# Nanobody variants against cbb3-type cytochrome c oxidase subunit III

The target is subunit III of the cbb3-type cytochrome c oxidase from Rhodobacterales.

Target sequence, possibly a single domain: MRYALALLLPSLLAAQGLAQDIDSSDPTLISFGEQVYADACRTCHGAEALGGNGPDIQGALPGDVKTAIRGTDQMPPVELSAGAPEAVAAYLMSLNPKVADIRLRLEAAKRN

Starting nanobody, numbered sequentially along the chain: QVQLVESGGGVVQPGRSLRLSCAASGFTISLASIGWYRQAPGKQRELVARIRSLDLDTNYADSVKGRFTISRDNSKNTMYLQMNSLKPEDTAVYYCAADVLIRFGLFRRHWGQGTQVTVSS

The predicted pose of the binder on its target:
Amino acid sequence: MRYALALLLPSLLAAQGLAQDIDSSDPTLISFGEQVYADACRTCHGAEALGGNGPDIQGALPGDVKTAIRGTDQMPPVELSAGAPEAVAAYLMSLNPKVADIRLRLEAAKRN
Amino acid sequence: QVQLVESGGGVVQPGRSLRLSCAASGFTISLASIGWYRQAPGKQRELVARIRSLDLDTNYADSVKGRFTISRDNSKNTMYLQMNSLKPEDTAVYYCAADVLIRFGLFRRHWGQGTQVTVSS
């Protein structure tokens, strides 16, 4: 029982711990995301993503970043290399884990 | 249509207080991240104070901490900036702003027209 249950549980827990297909606690991913953010996002969204000309985006999820960088009526498209949007999201989630959790809960509730 | 209308600006002496108001229409203010920005002549617009909708956290520019207070009255759909101990360097056009949710994780930034605050002897 213990060894069989443990094998199944790690799979399920890993899936529950990921936010939109990333490990938002991975320090390497967060560090890369911080660099990409500084280069491509900071001018409009401010230091630590607290807002500036553009909105406060702390806690944004990978889906939020991927949608936004395609462009909106207020934000021009932003070209990022493969993996960079996920890294930016990891950084943004790390800046405010509470808001990231609230966003995840709101997305889950809307799927009902 | 979303609208933000500032009021309460004026000319005051250093050390005095002003209260700015921002009346919102076309959205529910409690569901938006709301804030005040200011722009002095020849400078970039800077954040003064804001309330984030999702966690209700507030943030102030270092230059105004302890002197300015952001608040809101959800029943009047209005936000406020109480500005105490005003200094000449607080002279600027003050703008209210709201980040209103338009769809899953996307926000639209809306600006008021601005109100002039002048602090001078």

All structures and effects on binding described here come from computation, not from measurement.

## 1. Asp55Tyr

Asp55Tyr, in the binder's CDR2, is expected to hurt relative to the starting design, which serves as the first reference. Asp55 rests against Lys98 and Val99 on a target helix, whereas the tyrosine candidate cannot be placed reliably on the target. A small acidic side chain may suit the neighbourhood of Lys98 better than a bulky ring does. The change is dropped.

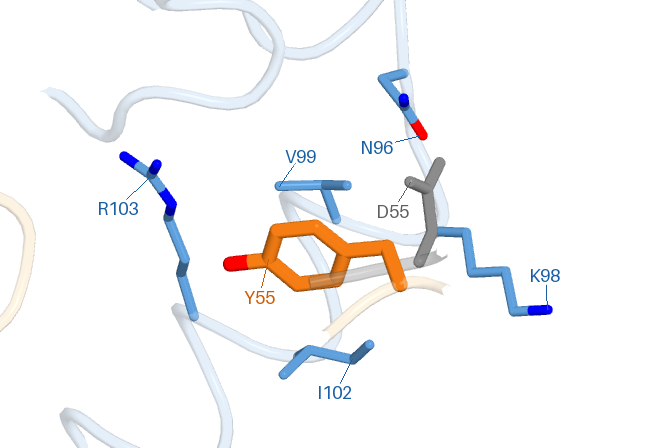
Asp55Tyr is shown with the old side chain in gray, the new one in orange and target residues Asn96, Lys98, Val99, Ile102 and Arg103 in blue. Only one of the repeated predictions is pictured each time, with dashes for its possible hydrogen bonds; the text counts only contacts that most of the models share.

## 2. Arg109Lys

With Arg109Lys in CDR3, the candidate comes out ahead in the prediction. The arginine hydrogen-bonds to the backbone of target Gly52 and lies against Pro55. Lysine keeps the Gly52 bond and trades the Pro55 contact for Gly54, bonding to that backbone too. The main-chain bond to target Gln74 survives, and binder Asp99 gains a hydrogen bond to the backbone of target Asp56. Lysine's compact charged tip probably fits this glycine-rich loop better than arginine's broad one. This candidate becomes the reference.

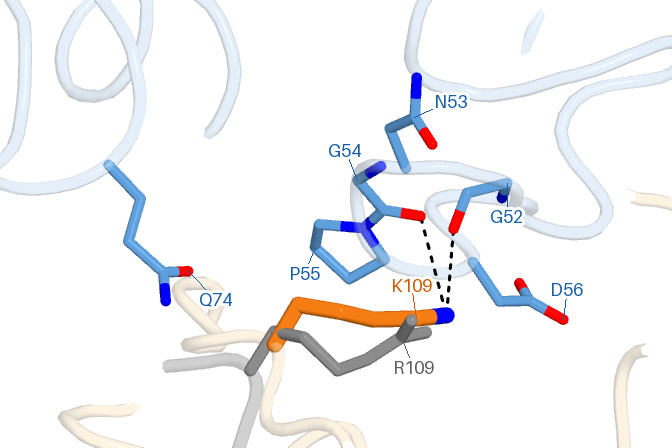
Arg109Lys appears beside the target stretch from Gly52 to Asp56 and Gln74.

## 3. Asp57Ser

The CDR2 change Asp57Ser comes out about level in the prediction. Neither side chain makes a lasting contact with the target, which is consistent with the loss of charge mattering little. The reference keeps Asp57.

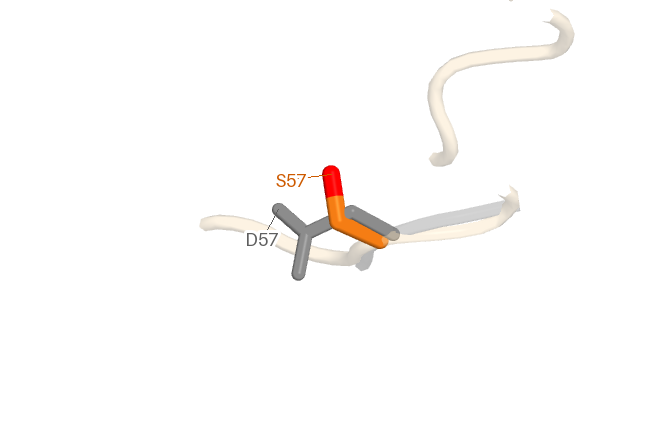
Asp57Ser is shown with no target residue near enough to draw.

## 4. Leu54Met

Leu54Met, also in CDR2, is expected neither to help nor to hurt. Leucine only grazes target Val99, Ile102, Arg103 and Leu106, while methionine settles more firmly against Val99 and Arg103. The closer contact brings no clear advantage, perhaps because holding a flexible side chain still has its own cost. Leucine stays.

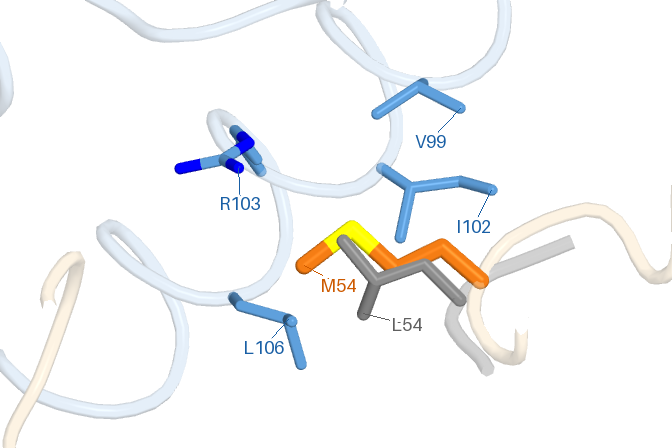
Leu54Met faces target Val99, Ile102, Arg103 and Leu106.

## 5. Arg52Asn

In CDR2, Arg52Asn is expected to help. The arginine forms a salt bridge with target Asp56 and a hydrogen bond with Gln58; asparagine simply hydrogen-bonds to Asp56. Meanwhile binder Arg50 takes over the bond to Gln58, and binder Leu47 and Asn59 come into contact with target Leu50. Since Arg50 already pairs with Asp56, a second long cation may crowd the site, and a shorter residue may let its neighbours settle. The change joins Lys109 in the reference.

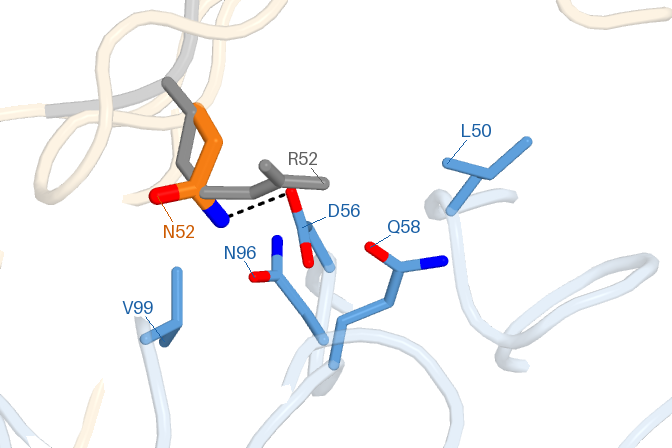
Arg52Asn is drawn with target Leu50, Asp56, Gln58, Asn96 and Val99.

## 6. Leu54Ile

Leu54Ile leaves the prediction essentially unchanged. In the current reference, leucine sits against target Val99 and Ile102, and isoleucine keeps both while also reaching Arg103. Taken with the methionine result, this suggests that the helical patch accepts several hydrophobic shapes of similar size. The change is not carried forward.

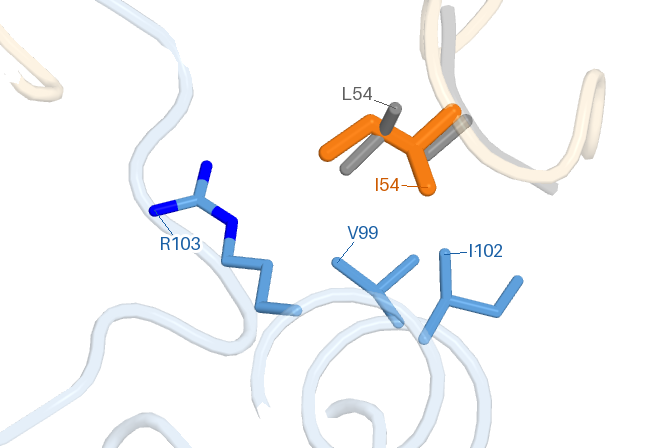
Leu54Ile lies next to target Val99, Ile102 and Arg103.

## 7. Lys109Leu

The Lys109Leu candidate comes out far behind in the prediction. Lysine donates hydrogen bonds to the backbone of target Gly52 and Gly54, which a hydrocarbon side chain cannot do. No dependable arrangement of the complex emerges with leucine, so it is only an inference that the loop's carbonyls are left without a partner. Lys109 is retained.

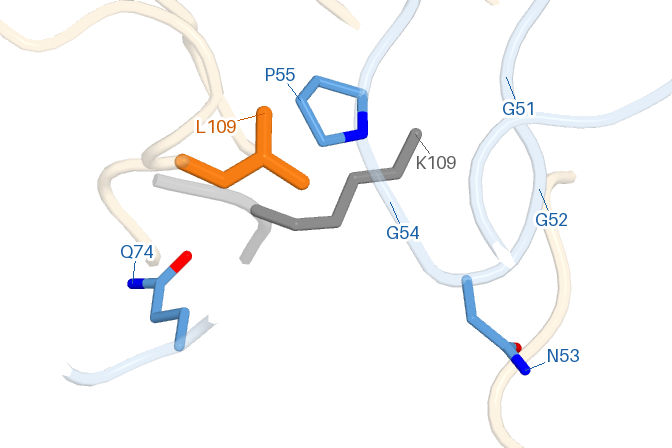
Lys109Leu is shown by the target loop from Gly51 to Pro55 and Gln74.

## 8. Ser33Gly and Arg50Tyr

Together, Ser33Gly in CDR1 and Arg50Tyr in CDR2 are expected to hurt badly. In the reference, Ser33 just brushes target Asp56, while Arg50 forms a salt bridge with it and hydrogen-bonds to target Gln58. The candidate's position on the target is uncertain. Losing the charge pair is a plausible cause, but glycine could also loosen CDR1, and the effects cannot be separated. Neither change is kept.

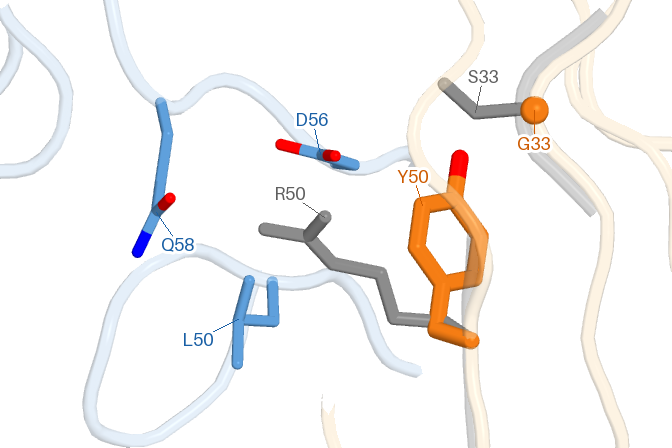
Arg50Tyr and Ser33Gly appear with target Leu50, Asp56 and Gln58.

## 9. Lys109Asn

Lys109Asn puts the candidate far behind the reference in the prediction. Lysine's bonds to the backbone of target Gly52 and Gly54 give way to a complex too uncertain to read. Asparagine can donate hydrogen bonds, but it is shorter and neutral, so polarity alone seems insufficient without lysine's reach or charge. The reference stands.

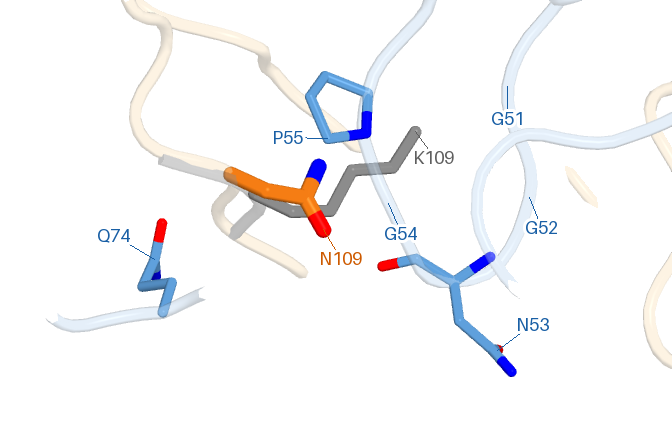
Lys109Asn is drawn near target residues including Gly52, Gly54 and Gln74.

## 10. Asn52Arg and Arg108Pro

Pairing Asn52Arg in CDR2 with Arg108Pro in CDR3 is expected to hurt greatly. In the reference, Asn52 hydrogen-bonds to target Asp56, and Arg108 makes a salt bridge with target Asp73 while leaning on Gln74. The candidate has no trustworthy placement. Restoring Arg52 undoes an earlier gain, and proline both removes a charge and constrains the backbone. Earlier designs with Arg52 do form a defined interface, so proline probably shares the blame, though it is not tested alone. Both changes are discarded.

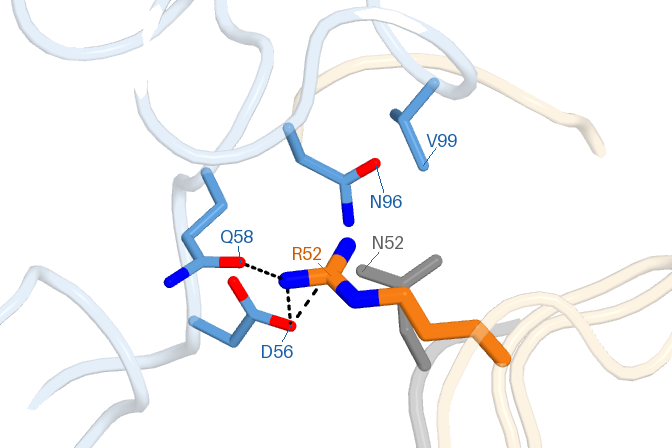
Asn52Arg is shown among target Asp56, Gln58, Asn96 and Val99.

## 11. Asn59Met

Asn59Met, in CDR2, comes out behind in the prediction. Both side chains lie against target Leu50, so the contacts do not explain the loss. A hydrophobic neighbour is evidently no guarantee that a hydrophobic replacement will help. Asn59 remains.

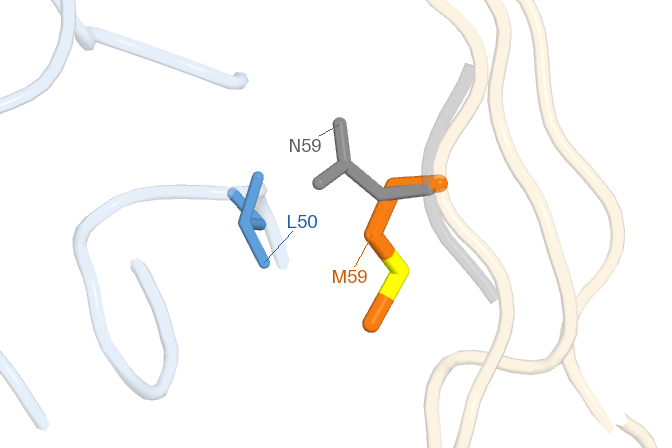
Asn59Met sits beside target Leu50.

## 12. Asp99Leu

The CDR3 change Asp99Leu is expected to hurt severely. Binder Asp99 rests on target Pro55 and hydrogen-bonds to the backbone of Asp56; with leucine, the modelled binder finds no reliable position. Leucine is similarly branched but cannot accept a hydrogen bond through its side chain, which suggests that the polar interaction matters more than extra hydrophobic surface beside the proline. The aspartate is kept.

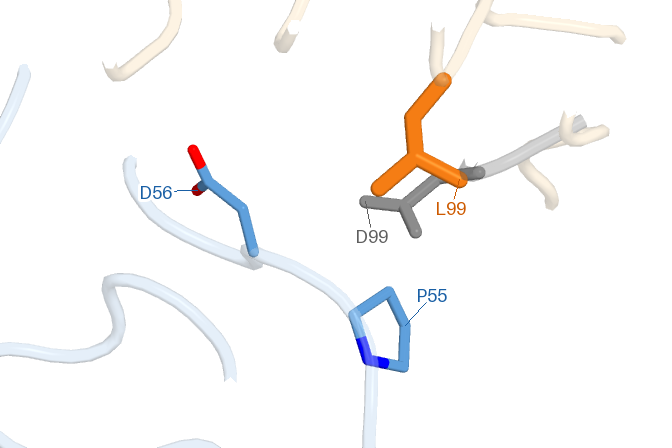
Asp99Leu is drawn with target Pro55 and Asp56.

## 13. Lys109Asp

With Lys109Asp, the design comes out far behind in the prediction. A short, negative side chain replaces the amine that bonds to target Gly52 and Gly54, and no convincing complex results. A carboxylate would be a poor partner for backbone carbonyl oxygens. Neutral leucine and asparagine also fare badly, however, so the loss of a long, positive donor may be explanation enough. The reference keeps its lysine.

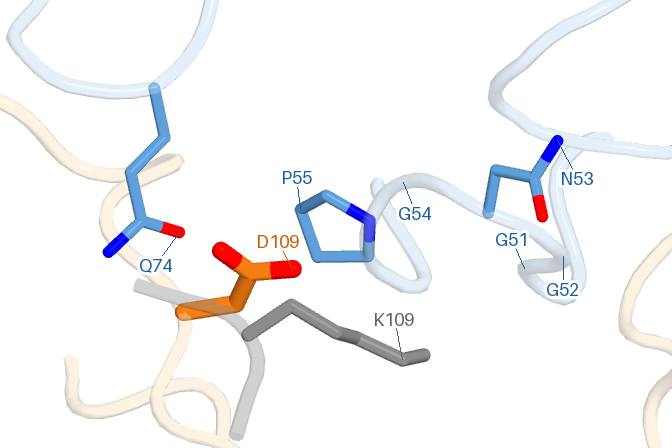
Lys109Asp appears alongside target Gly51 through Pro55 and Gln74.

## 14. Ser33Asn

Ser33Asn, in CDR1, is expected to help. Serine only skims target Asp56, whereas the longer asparagine makes steady contact with it. The gain probably comes from filling space with a polar group beside an acid that binder Arg50, Asn52 and Asp99 already engage, although no new hydrogen bond appears. Asn33 joins Asn52 and Lys109 in the reference.

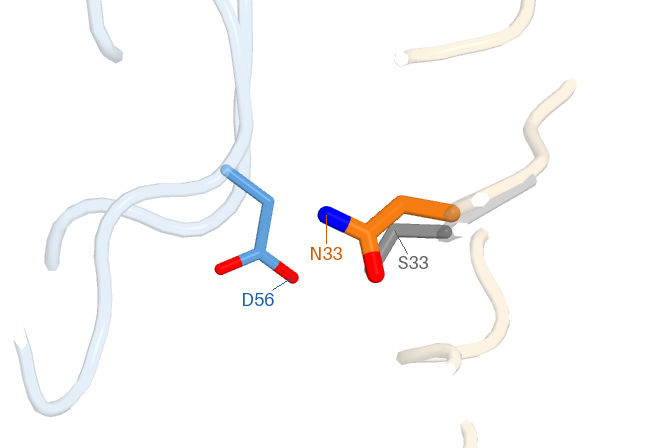
Ser33Asn is shown next to target Asp56.

## 15. Arg108Lys

Arg108Lys comes out roughly even with the reference in the prediction. Lysine preserves the contact with target Gln74 but loses arginine's salt bridge to Asp73. That bridge may therefore contribute little, as often happens when water competes for the charges, or lysine may retain some attraction from a distance. Arg108 stays in place.

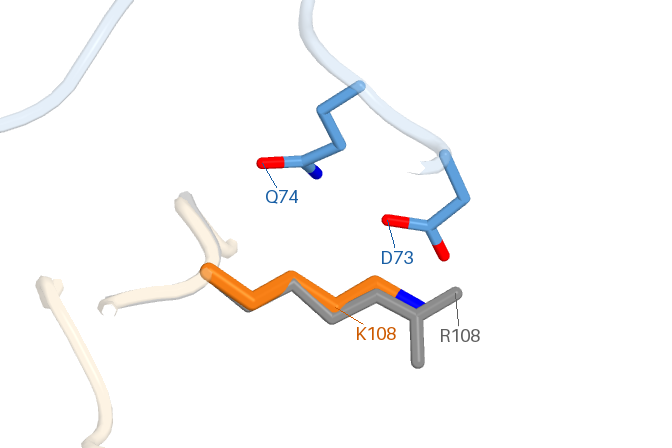
Arg108Lys lies near target Asp73 and Gln74.

## 16. Gly105Ala

No real difference is expected from Gly105Ala in CDR3. Glycine and alanine alike make only glancing contact with target Asp64 and Arg103. There appears to be room for the added methyl group, but little for it to engage. The change is set aside.

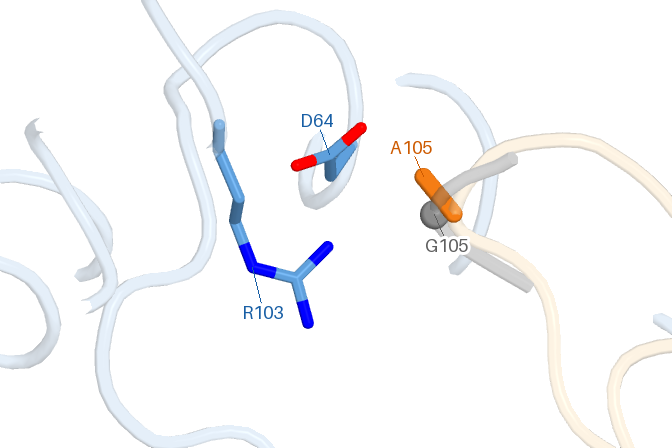
Gly105Ala is drawn with target Asp64 and Arg103.

## 17. Asp57Ser and Phe104Ser

The candidate combining Asp57Ser in CDR2 with Phe104Ser in CDR3 comes out ahead in the prediction. Phe104 lies across target Arg103, Leu106, Glu107 and Lys110, a mostly charged helical surface, while Ser104 instead hydrogen-bonds to Glu107 and Lys110. Binder position 57 goes from no lasting contact to a faint one with target Asn96.

Asp57Ser alone makes no difference in candidate 3, so a better polar match at position 104 is the likelier explanation. That comparison uses an earlier reference, however, and the gain can be assigned with confidence only to the pair. Both changes enter the reference.

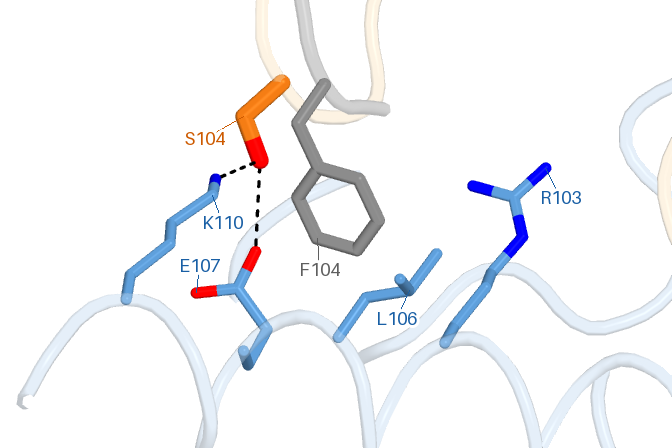
Phe104Ser faces target Arg103, Leu106, Glu107 and Lys110.

## 18. Ser57Tyr

Ser57Tyr is expected to hurt. Serine lightly touches target Asn96, and tyrosine is just as marginal against Lys98. These contacts do not account for the loss, though the ring may be awkward at a position where the smaller aspartate and serine are both tolerated. Ser57 is retained.

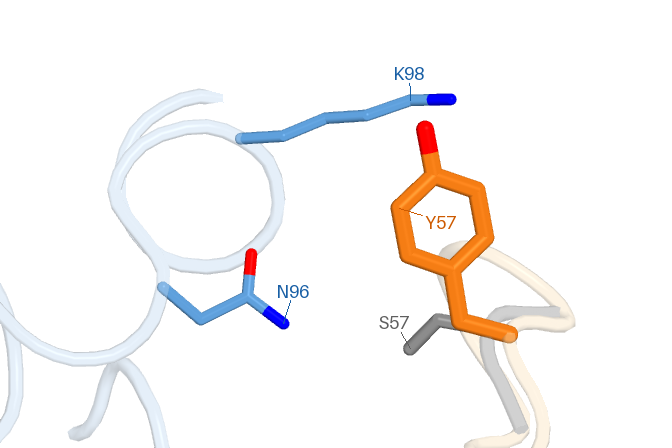
Ser57Tyr appears beside target Asn96 and Lys98.

## The resulting design

Candidate 17 is the best of the series, carrying Ser33Asn, Arg52Asn, Asp57Ser, Phe104Ser and Arg109Lys. It comes out far ahead of the starting design in the prediction, and its interface is modelled with confidence.

Its sequence is: QVQLVESGGGVVQPGRSLRLSCAASGFTISLANIGWYRQAPGKQRELVARINSLDLSTNYADSVKGRFTISRDNSKNTMYLQMNSLKPEDTAVYYCAADVLIRSGLFRKHWGQGTQVTVSS

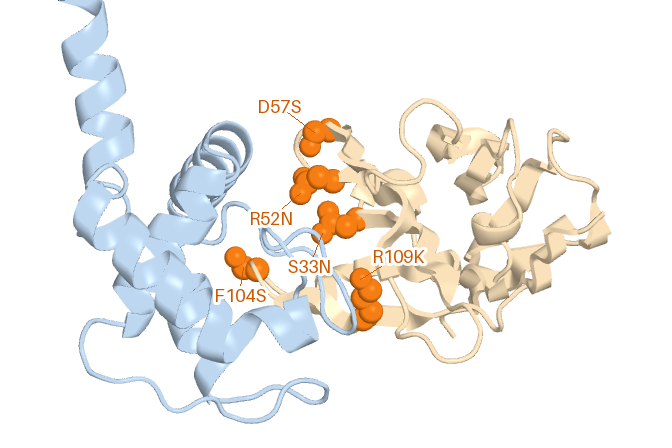
The whole final complex is shown with the target in pale blue, the binder in pale orange and the side chains that differ from the start as orange spheres.

## What this target wants from a binder

The predictions favor a precise polar fit to the target loop from Leu50 to Gln58. At binder position 109 they prefer lysine, which reaches the backbone of target Gly52 and Gly54, with arginine second best. Around target Asp56 they favor aspartate at binder position 99 to meet the backbone, and asparagines at 33 and 52 beside the salt bridge from Arg50. Binder Asn59, Phe107 and the framework residues Tyr37, Arg45 and Leu47 also contact this loop, though of these only Asn59 is varied.

Along the target's helical surface, leucine, isoleucine and methionine serve about equally at binder position 54, and aspartate is preferred to tyrosine at 55. Serine at 104, facing target Glu107 and Lys110, is favored in company with serine at 57. Beside target Gln74, binder position 108 accepts either arginine or lysine.

The predictions weigh most heavily against leucine or short polar and acidic residues at binder position 109, leucine at 99, and the pairs Ser33Gly with Arg50Tyr and Asn52Arg with Arg108Pro. They also disfavor tyrosine at 55 or 57 and methionine at 59. Overall, they favor polar side chains of suitable length over added hydrophobic bulk.